Client: The target is a stress-induced protein from Anaerobacillus, possibly just one domain of it: MGHNDFEKLVQIQVEIADQIIAIENEIEYYEKLEKELVLKRDRELHKKALGCKDEQVETEFAIHYIQVKLQQKKELYDHLRKAFQHRSEEYVQTFCG

The starting nanobody, numbered sequentially, is: QVQLQESGGGLVQPGGSLRLSCAASGDISGINVMGWYRQAPGHQRELVAVKFNGGATFYTESVKGRFTISRDNARKMVYLQMNSLKPEDTAVYYCNADRLSSSSYYGGAIDYWGQGTQVTVSS

Modelled complex:
């Protein structure tokens, strides 16, 4: 395996690692937003019990949207983690085997 | 493949208004959520507004009452009307389109983004 092939393998690993970091940051953001929306829903349920105007339907749609988006991002994260592990194992097999 | 193209950004004074437009093209079948996010310098991209199939909307608290999302399905457009603009609304605004389902998706992009349009609100 030549020097250029080694550099390309390293570059691919760096790109996957950068994507993993980016998706971790997205997951943290959406998890925080989900928690805030659930708290907002709880306050709106209390307002409804008191007969006050509320936004519960919109909040429920937003929670569902965020939960589905979180699931999709977590599945992509798992895919990237597996791709990173496979490339690392391939590197070891190529240079040490 | 879905392509999203934003327009309508610019420079305005506080209290002013702008209308952002997003044109969607390509294979838009199955797109069930469209919306707007924004990113200010040094901050992570944040949700501004979404519009669901079926008509329900959601707005982040800081823009509620000032911004209105609307959708023209015949023209494949989504809009963000921004009124009573404040300096803290300064950001790059991104159009977003999602195919959301309960099924998992592997190995590719799940959502689509435009390249962004700059909104600057300065006194």
């Amino acid at each position: 395996m030549g020097h250029n092939d080694f550099e390309k393998l390293v570059q691919i690993q760096v790109e996957i690692a950068d994507q993993i970091i980016a998706i971790e940051n997205e997951i943290e953001y959406y998890e925080k937003l989900e928690k805030e929306l659930v708290l907002k829903r709880d306050r709106e349920l209390h307002k409804k019990a008191l007969g006050c105007k509320d936004e519960q339907v919109e909040t429920e749609f937003a929670i569902h949207y965020i939960q589905v988006k979180l699931q999709q991002k977590k599945e992509l994260y798992d895919h990237l983690r597996k791709a990173f592990q496979h490339r690392s194992e391939e590197y070891v097999q190529t240079f040490c085997g | 493949q879905v392509q999203l193209q934003e327009s309508g950004g610019g420079l305005v004074q506080p209290g002013g208004s702008l209308r952002l437009s997003c044109a969607a093209s390509g294979d838009i079948s199955g797109i069930n959520v469209m919306g707007w996010y924004r990113q200010a310098p040094g901050h992570q991209r944040e949700l501004v507004a979404v519009k669901f199939n079926g008509g329900a909307t959601f707005y982040t608290e800081s823009v509620k009452g000032r911004f209105t999302i609307s959708r023209d399905n015949a023209r494949k457009m989504v809009y963000l009307q921004m009124n009573s603009l404040k300096p803290e609304d300064t950001a790059v605004y991104y159009c977003n389109a999602d195919r959301l389902s309960s099924s998992s998706y592997y190995g590719g992009a799940i959502d689509y983004w435009g390249q962004g349009t700059q909104v600057t609100v300065s006194s």

Consultant: Every structure and every effect on binding here is predicted by computer, not measured.

Client: The first candidate is F58I+G107D. The binder's Phe58, in CDR2, rests against target Leu37 and Ala62, while its Gly107, in CDR3, has no steady contact. What happens?

Consultant: Predicted binding is much weaker, and the starting design stays as the parent sequence. The candidate settles into no reliable pose, so its contacts cannot be read. Losing the aromatic ring or the glycine's flexibility could each be responsible.

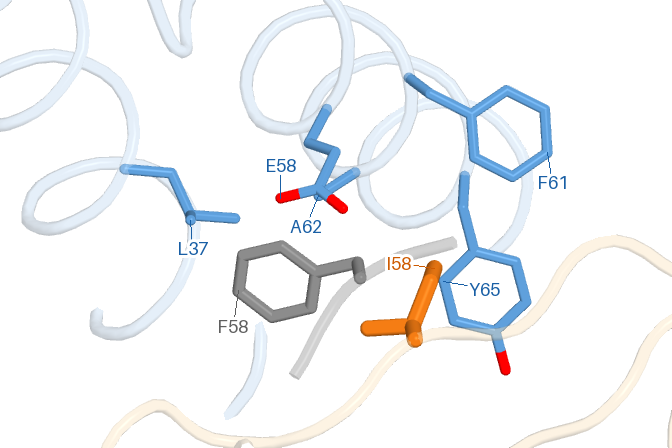
F58I beside target Leu37, Phe61 and Ala62, with the old side chain gray, the new one orange and target residues blue. These views use one predicted model apiece and draw its polar contacts as dashes; only those that persist from model to model count as bonds in the text.

Client: What about F52I+G107Y? The binder's Phe52, in CDR2, lies against target Phe61 and Tyr65, and Gly107 again has no steady partner.

Consultant: This is a poorer predicted binder, also without a dependable pose. Both candidates replace Gly107, which may matter for the loop's shape, but neither tests it alone.

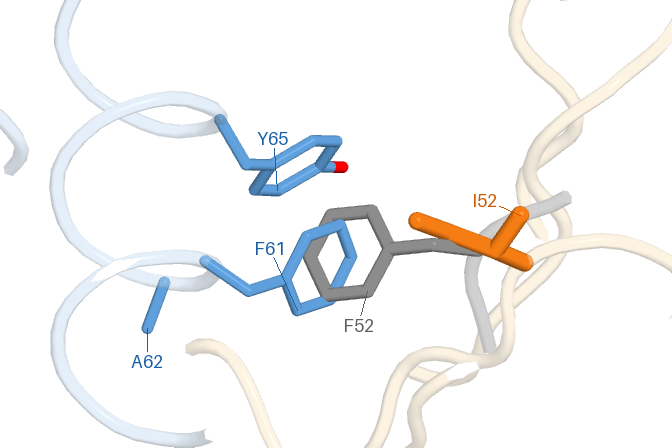
F52I with target Phe61, Ala62 and Tyr65.

Client: And V33I+L100T? The binder's Val33, in CDR1, touches target Tyr65, and its Leu100, in CDR3, touches Tyr65 and Val68.

Consultant: It comes out far behind in the prediction, with its placement uncertain. One change adds bulk and the other removes hydrophobic surface, so either might spoil the fit around target Tyr65.

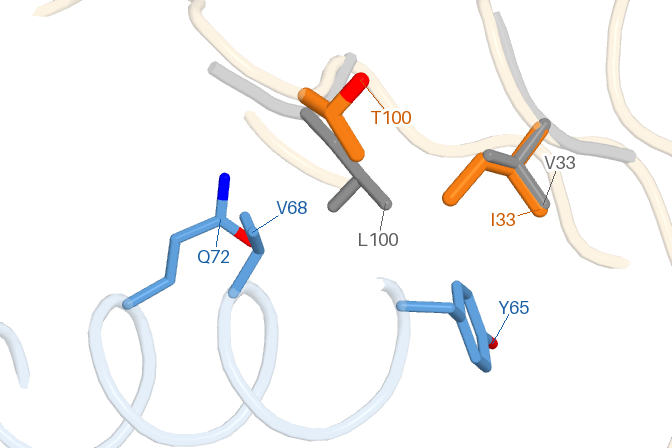
V33I+L100T overlaid on the parent's pose, with target Tyr65, Val68 and Gln72.

Client: How does F52Y fare? It adds a hydroxyl to the binder ring that meets target Phe61 and Tyr65.

Consultant: Predicted binding is improved, and this becomes the parent sequence. Tyr52 keeps only the contact with target Phe61. An unfavorable approach between binder Glu61 and target Glu55 disappears, but so does binder Asp98's hydrogen bond to target Tyr65. The contacts offer no clear explanation.

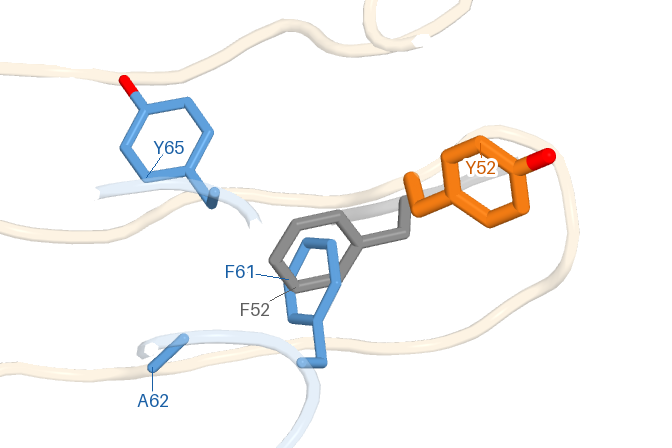
F52Y with target Phe61, Ala62 and Tyr65.

Client: Next is I110Y, in CDR3. The binder's Ile110 touches target Gln72 in the starting design but has no steady contact in the current parent.

Consultant: Predicted binding is stronger, so Tyr110 is carried forward. It lies along target Gln72, Glu75 and Leu76 and hydrogen-bonds to Glu75. A long ring with a polar tip plausibly suits this partly polar stretch of helix. Other contacts shift too, including a new salt bridge from binder Arg45 to target Glu26.

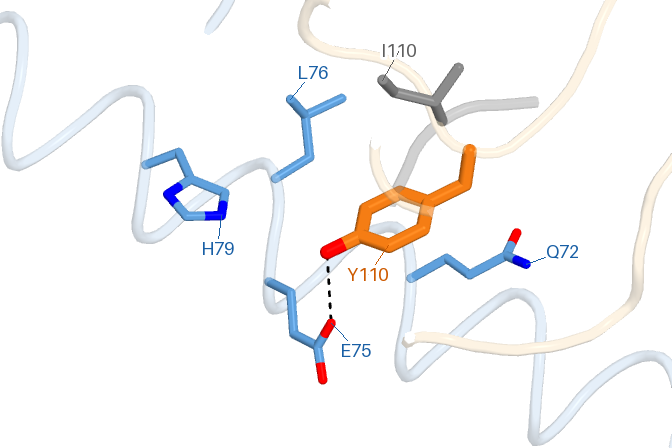
I110Y with target Gln72, Glu75, Leu76 and His79.

Client: What does D111N do? The binder's Asp111, in CDR3, forms a salt bridge with target Lys69.

Consultant: Predicted binding is reduced. Asn111 only grazes target Lys69 and Gln72, and binder Asp98 loses a hydrogen bond to Gln72. Asparagine is about the size of aspartate but neutral, so the negative charge is probably what counts.

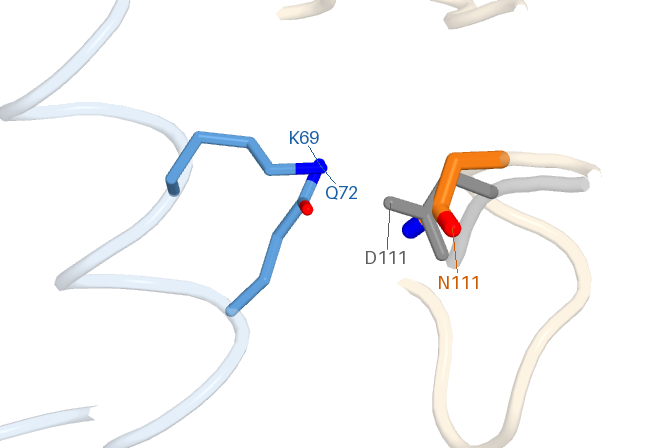
D111N with target Lys69 and Gln72.

Client: Consider S101Q+Y110H, both in CDR3. The binder's Ser101 just brushes target Val68 and Gln72, while Tyr110 contacts Gln72, Glu75 and Leu76, with its hydrogen bond to Glu75.

Consultant: The pair comes out behind in the prediction. Gln101 scarcely reaches target Val68, and His110 retains only Gln72. The smaller ring's shorter reach may contribute, but its effect cannot be separated from the glutamine's here.

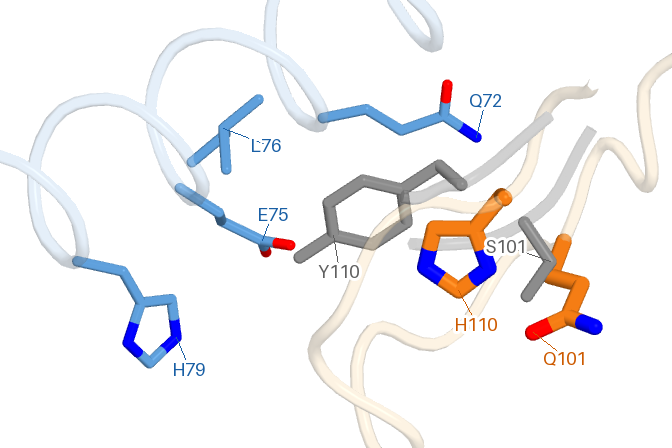
S101Q+Y110H with target Gln72, Glu75, Leu76 and His79.

Client: And Y52N+S102G? The binder's Tyr52 sits against target Phe61, and its Ser102, in CDR3, against Gln71.

Consultant: This is a better predicted binder, and both changes enter the parent sequence. Asn52 still meets target Phe61, so that contact needs no ring. Gly102 only skims target Glu75. Glycine might let the loop relax, but no added contact accounts for the gain.

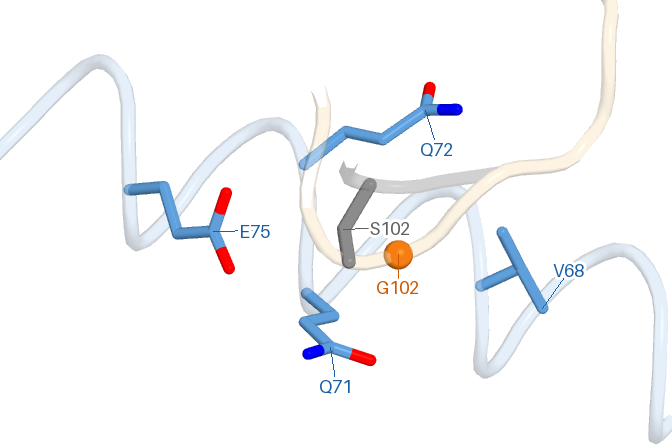
S102G with target Val68, Gln71, Gln72 and Glu75.

Client: What about S103K+D111L? In the binder's CDR3, Ser103 has no steady contact, and Asp111 pairs with target Lys69.

Consultant: Predicted binding is weaker. Lys103 makes glancing contact with target Gln72, and Leu111 hardly meets Lys69. The lost salt bridge is a likely cause, in line with D111N, though the added positive charge could also hurt.

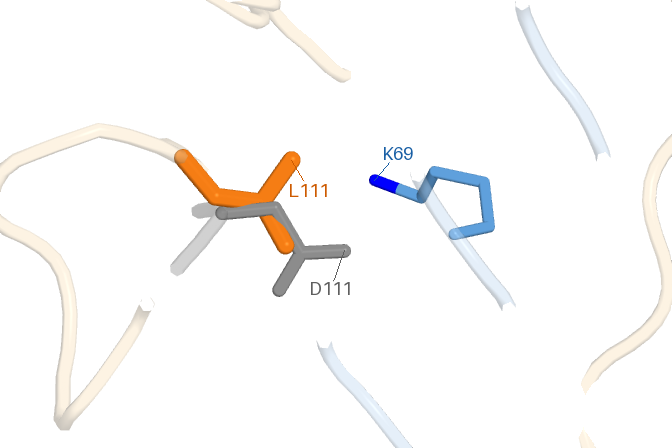
D111L with target Lys69.

Client: Then there is N32D+A56T. The binder's Asn32, in CDR1, has no steady partner, and its Ala56, in CDR2, touches target Phe61.

Consultant: It comes out ahead in the prediction and becomes the parent sequence. Thr56 spreads across target Val57, Glu58 and Phe61, and binder Gln44 gains contact with target Glu26. Asp32 stays without a steady partner. Threonine's fuller coverage is a plausible reason, although the two changes are not separated.

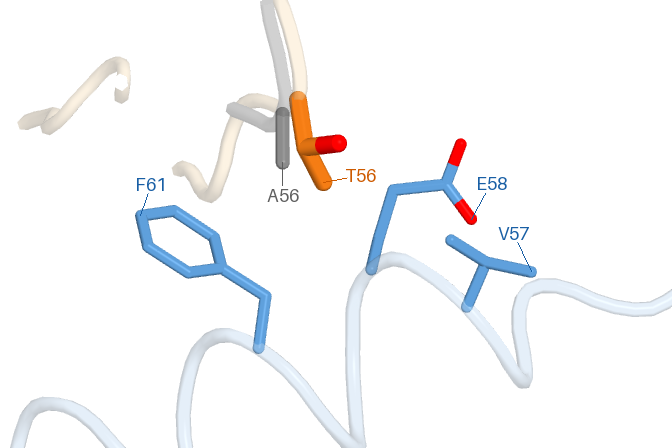
A56T with target Val57, Glu58 and Phe61.

Client: What does F58I do by itself? The binder's Phe58 now contacts target Leu37, Phe61 and Ala62.

Consultant: Predicted binding is reduced. Ile58 touches target Phe61, Ala62 and Tyr65 but not Leu37, and the salt bridge from binder Lys64 to target Glu55 is lost. The ring seems to span a gap between target helices that the shorter, branched side chain cannot.

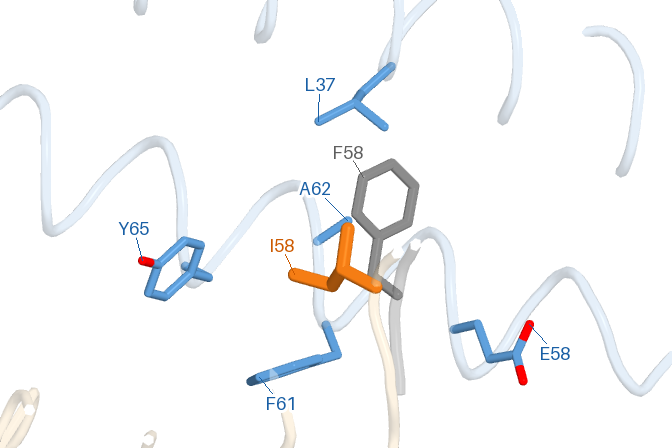
F58I with target Leu37, Phe61, Ala62 and Tyr65.

Client: How about V33L+V50L? The binder's Val33 and its Val50, in CDR2, both lie against target Phe61 and Tyr65.

Consultant: That gives a poorer predicted binder. The leucines keep the same partners, but binder Leu47 loses target Tyr65 and binder Thr56 loses target Glu58. Extra bulk at one or both positions may push neighboring residues away from the target.

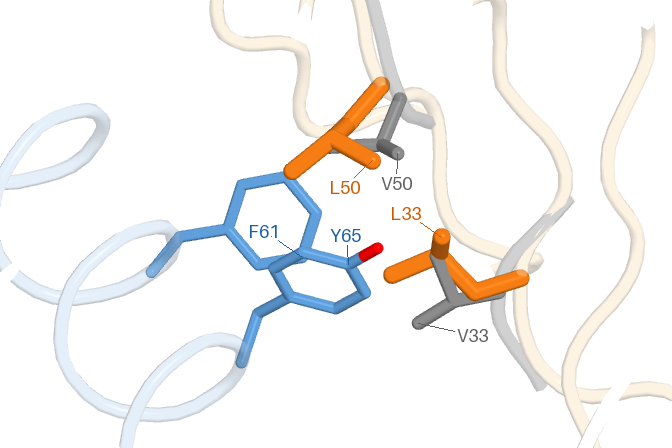
V33L+V50L with target Phe61 and Tyr65.

Client: And Y110H alone? In this parent, the binder's Tyr110 touches target Gln72 and hydrogen-bonds to Glu75.

Consultant: Predicted binding is essentially unchanged, and the parent sequence stays. His110 makes only faint contact with target Gln72, while binder Asn96 and Asp98 gain hydrogen bonds to target Tyr65, perhaps compensating. The bond to Glu75 thus looks dispensable. This also casts suspicion on S101Q in the earlier pair, though that parent differed.

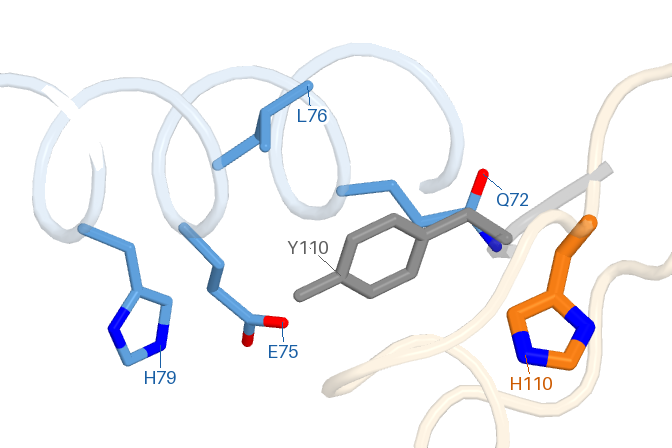
Y110H with target Gln72, Glu75, Leu76 and His79.

Client: What of N52F+Y110Q? The binder's Asn52 meets target Phe61, and Tyr110 has its Gln72 contact and Glu75 hydrogen bond.

Consultant: The two sequences come out about level in the prediction, so neither change is kept. Phe52 reaches target Phe61 and Tyr65, and Gln110 holds on to Gln72 alone. Both positions may be tolerant, or a gain at one may offset a loss at the other.

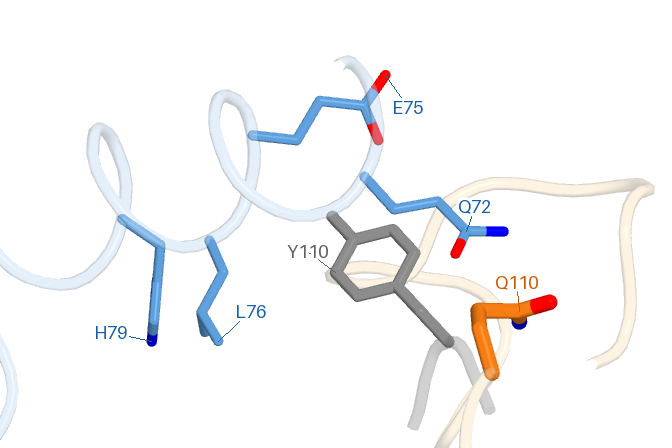
Y110Q with target Gln72, Glu75, Leu76 and His79.

Client: How does T56A+Y110I compare? The binder's Thr56 covers target Val57, Glu58 and Phe61, and Tyr110 engages Gln72 and Glu75.

Consultant: Restoring these starting residues leaves predicted binding weaker. Ala56 touches only target Phe61, and Ile110 only Gln72. Coverage shrinks at both sites, which fits the earlier gains without showing which reversal costs more.

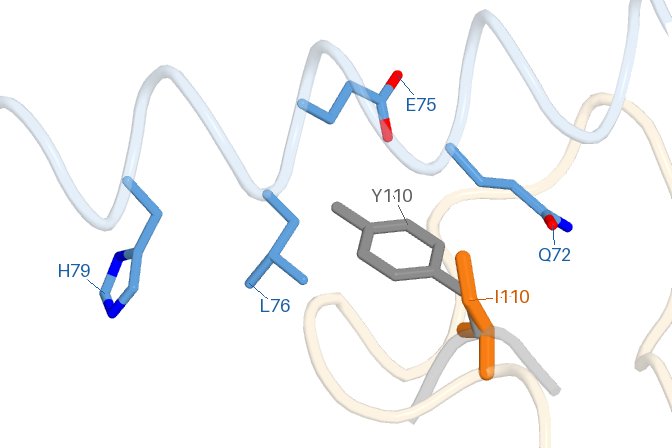
Y110I with target Gln72, Glu75, Leu76 and His79.

Client: And F58L+Y110F? The binder's Phe58 sits against target Leu37, Phe61 and Ala62, while Tyr110 touches Gln72 and hydrogen-bonds to Glu75.

Consultant: This candidate comes out behind in the prediction. Leu58 contacts target Phe61, Ala62 and Tyr65 but, like isoleucine, misses Leu37. Phe110 touches target Gln72 and Glu75 without the hydrogen bond. Since Y110H gives up that bond at little predicted cost, F58L is the likelier cause, though this is an inference.

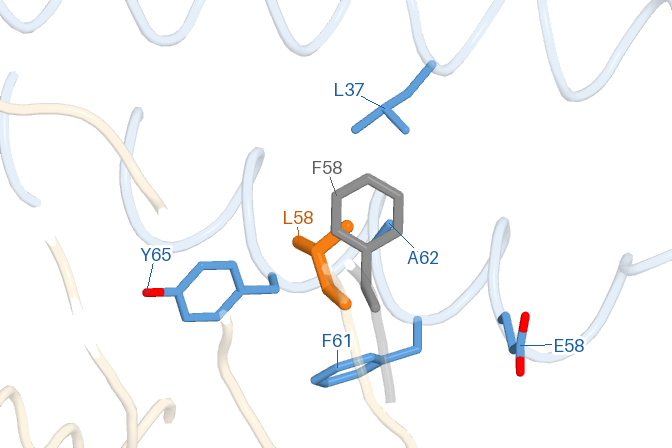
F58L with target Leu37, Phe61, Ala62 and Tyr65.

Client: Which design is best overall?

Consultant: The one carrying N32D+F52N+A56T+S102G+I110Y relative to the start. Its predicted binding is much stronger, and its interface is modelled with confidence: QVQLQESGGGLVQPGGSLRLSCAASGDISGIDVMGWYRQAPGHQRELVAVKNNGGTTFYTESVKGRFTISRDNARKMVYLQMNSLKPEDTAVYYCNADRLSGSSYYGGAYDYWGQGTQVTVSS

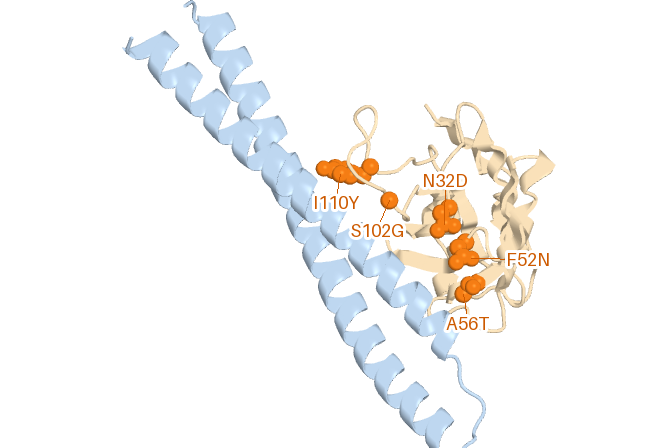
The whole final complex, with the target pale blue, the binder pale orange and side chains that differ from the start as orange spheres.

Client: What does this target want from a binder?

Consultant: The predictions favor close hydrophobic packing around target Phe61 and Tyr65, supplied by binder Val33, Val50 and Leu100, with an aromatic Phe58 reaching across to target Leu37. Threonine at binder position 56 appears to extend that patch, while position 52 accommodates asparagine as well as rings.

They also favor a negative charge at binder position 111, facing target Lys69 alongside binder Asp98. At binder position 110, tyrosine is preferred to isoleucine near target Gln72 and Glu75, though histidine can do about as well. The binder's framework contributes modelled contacts that no candidate tests directly: Tyr37 hydrogen-bonds to target Tyr30 and Tyr65, and residues 44 to 47 meet target Asn25, Glu26 and Tyr29.

The predictions argue against an aliphatic side chain at binder position 58 and against neutralizing position 111. Enlarging the binder's Val33 and Val50, shortening its Leu100 and replacing its Gly107 also look unfavorable, although that evidence comes only from paired changes.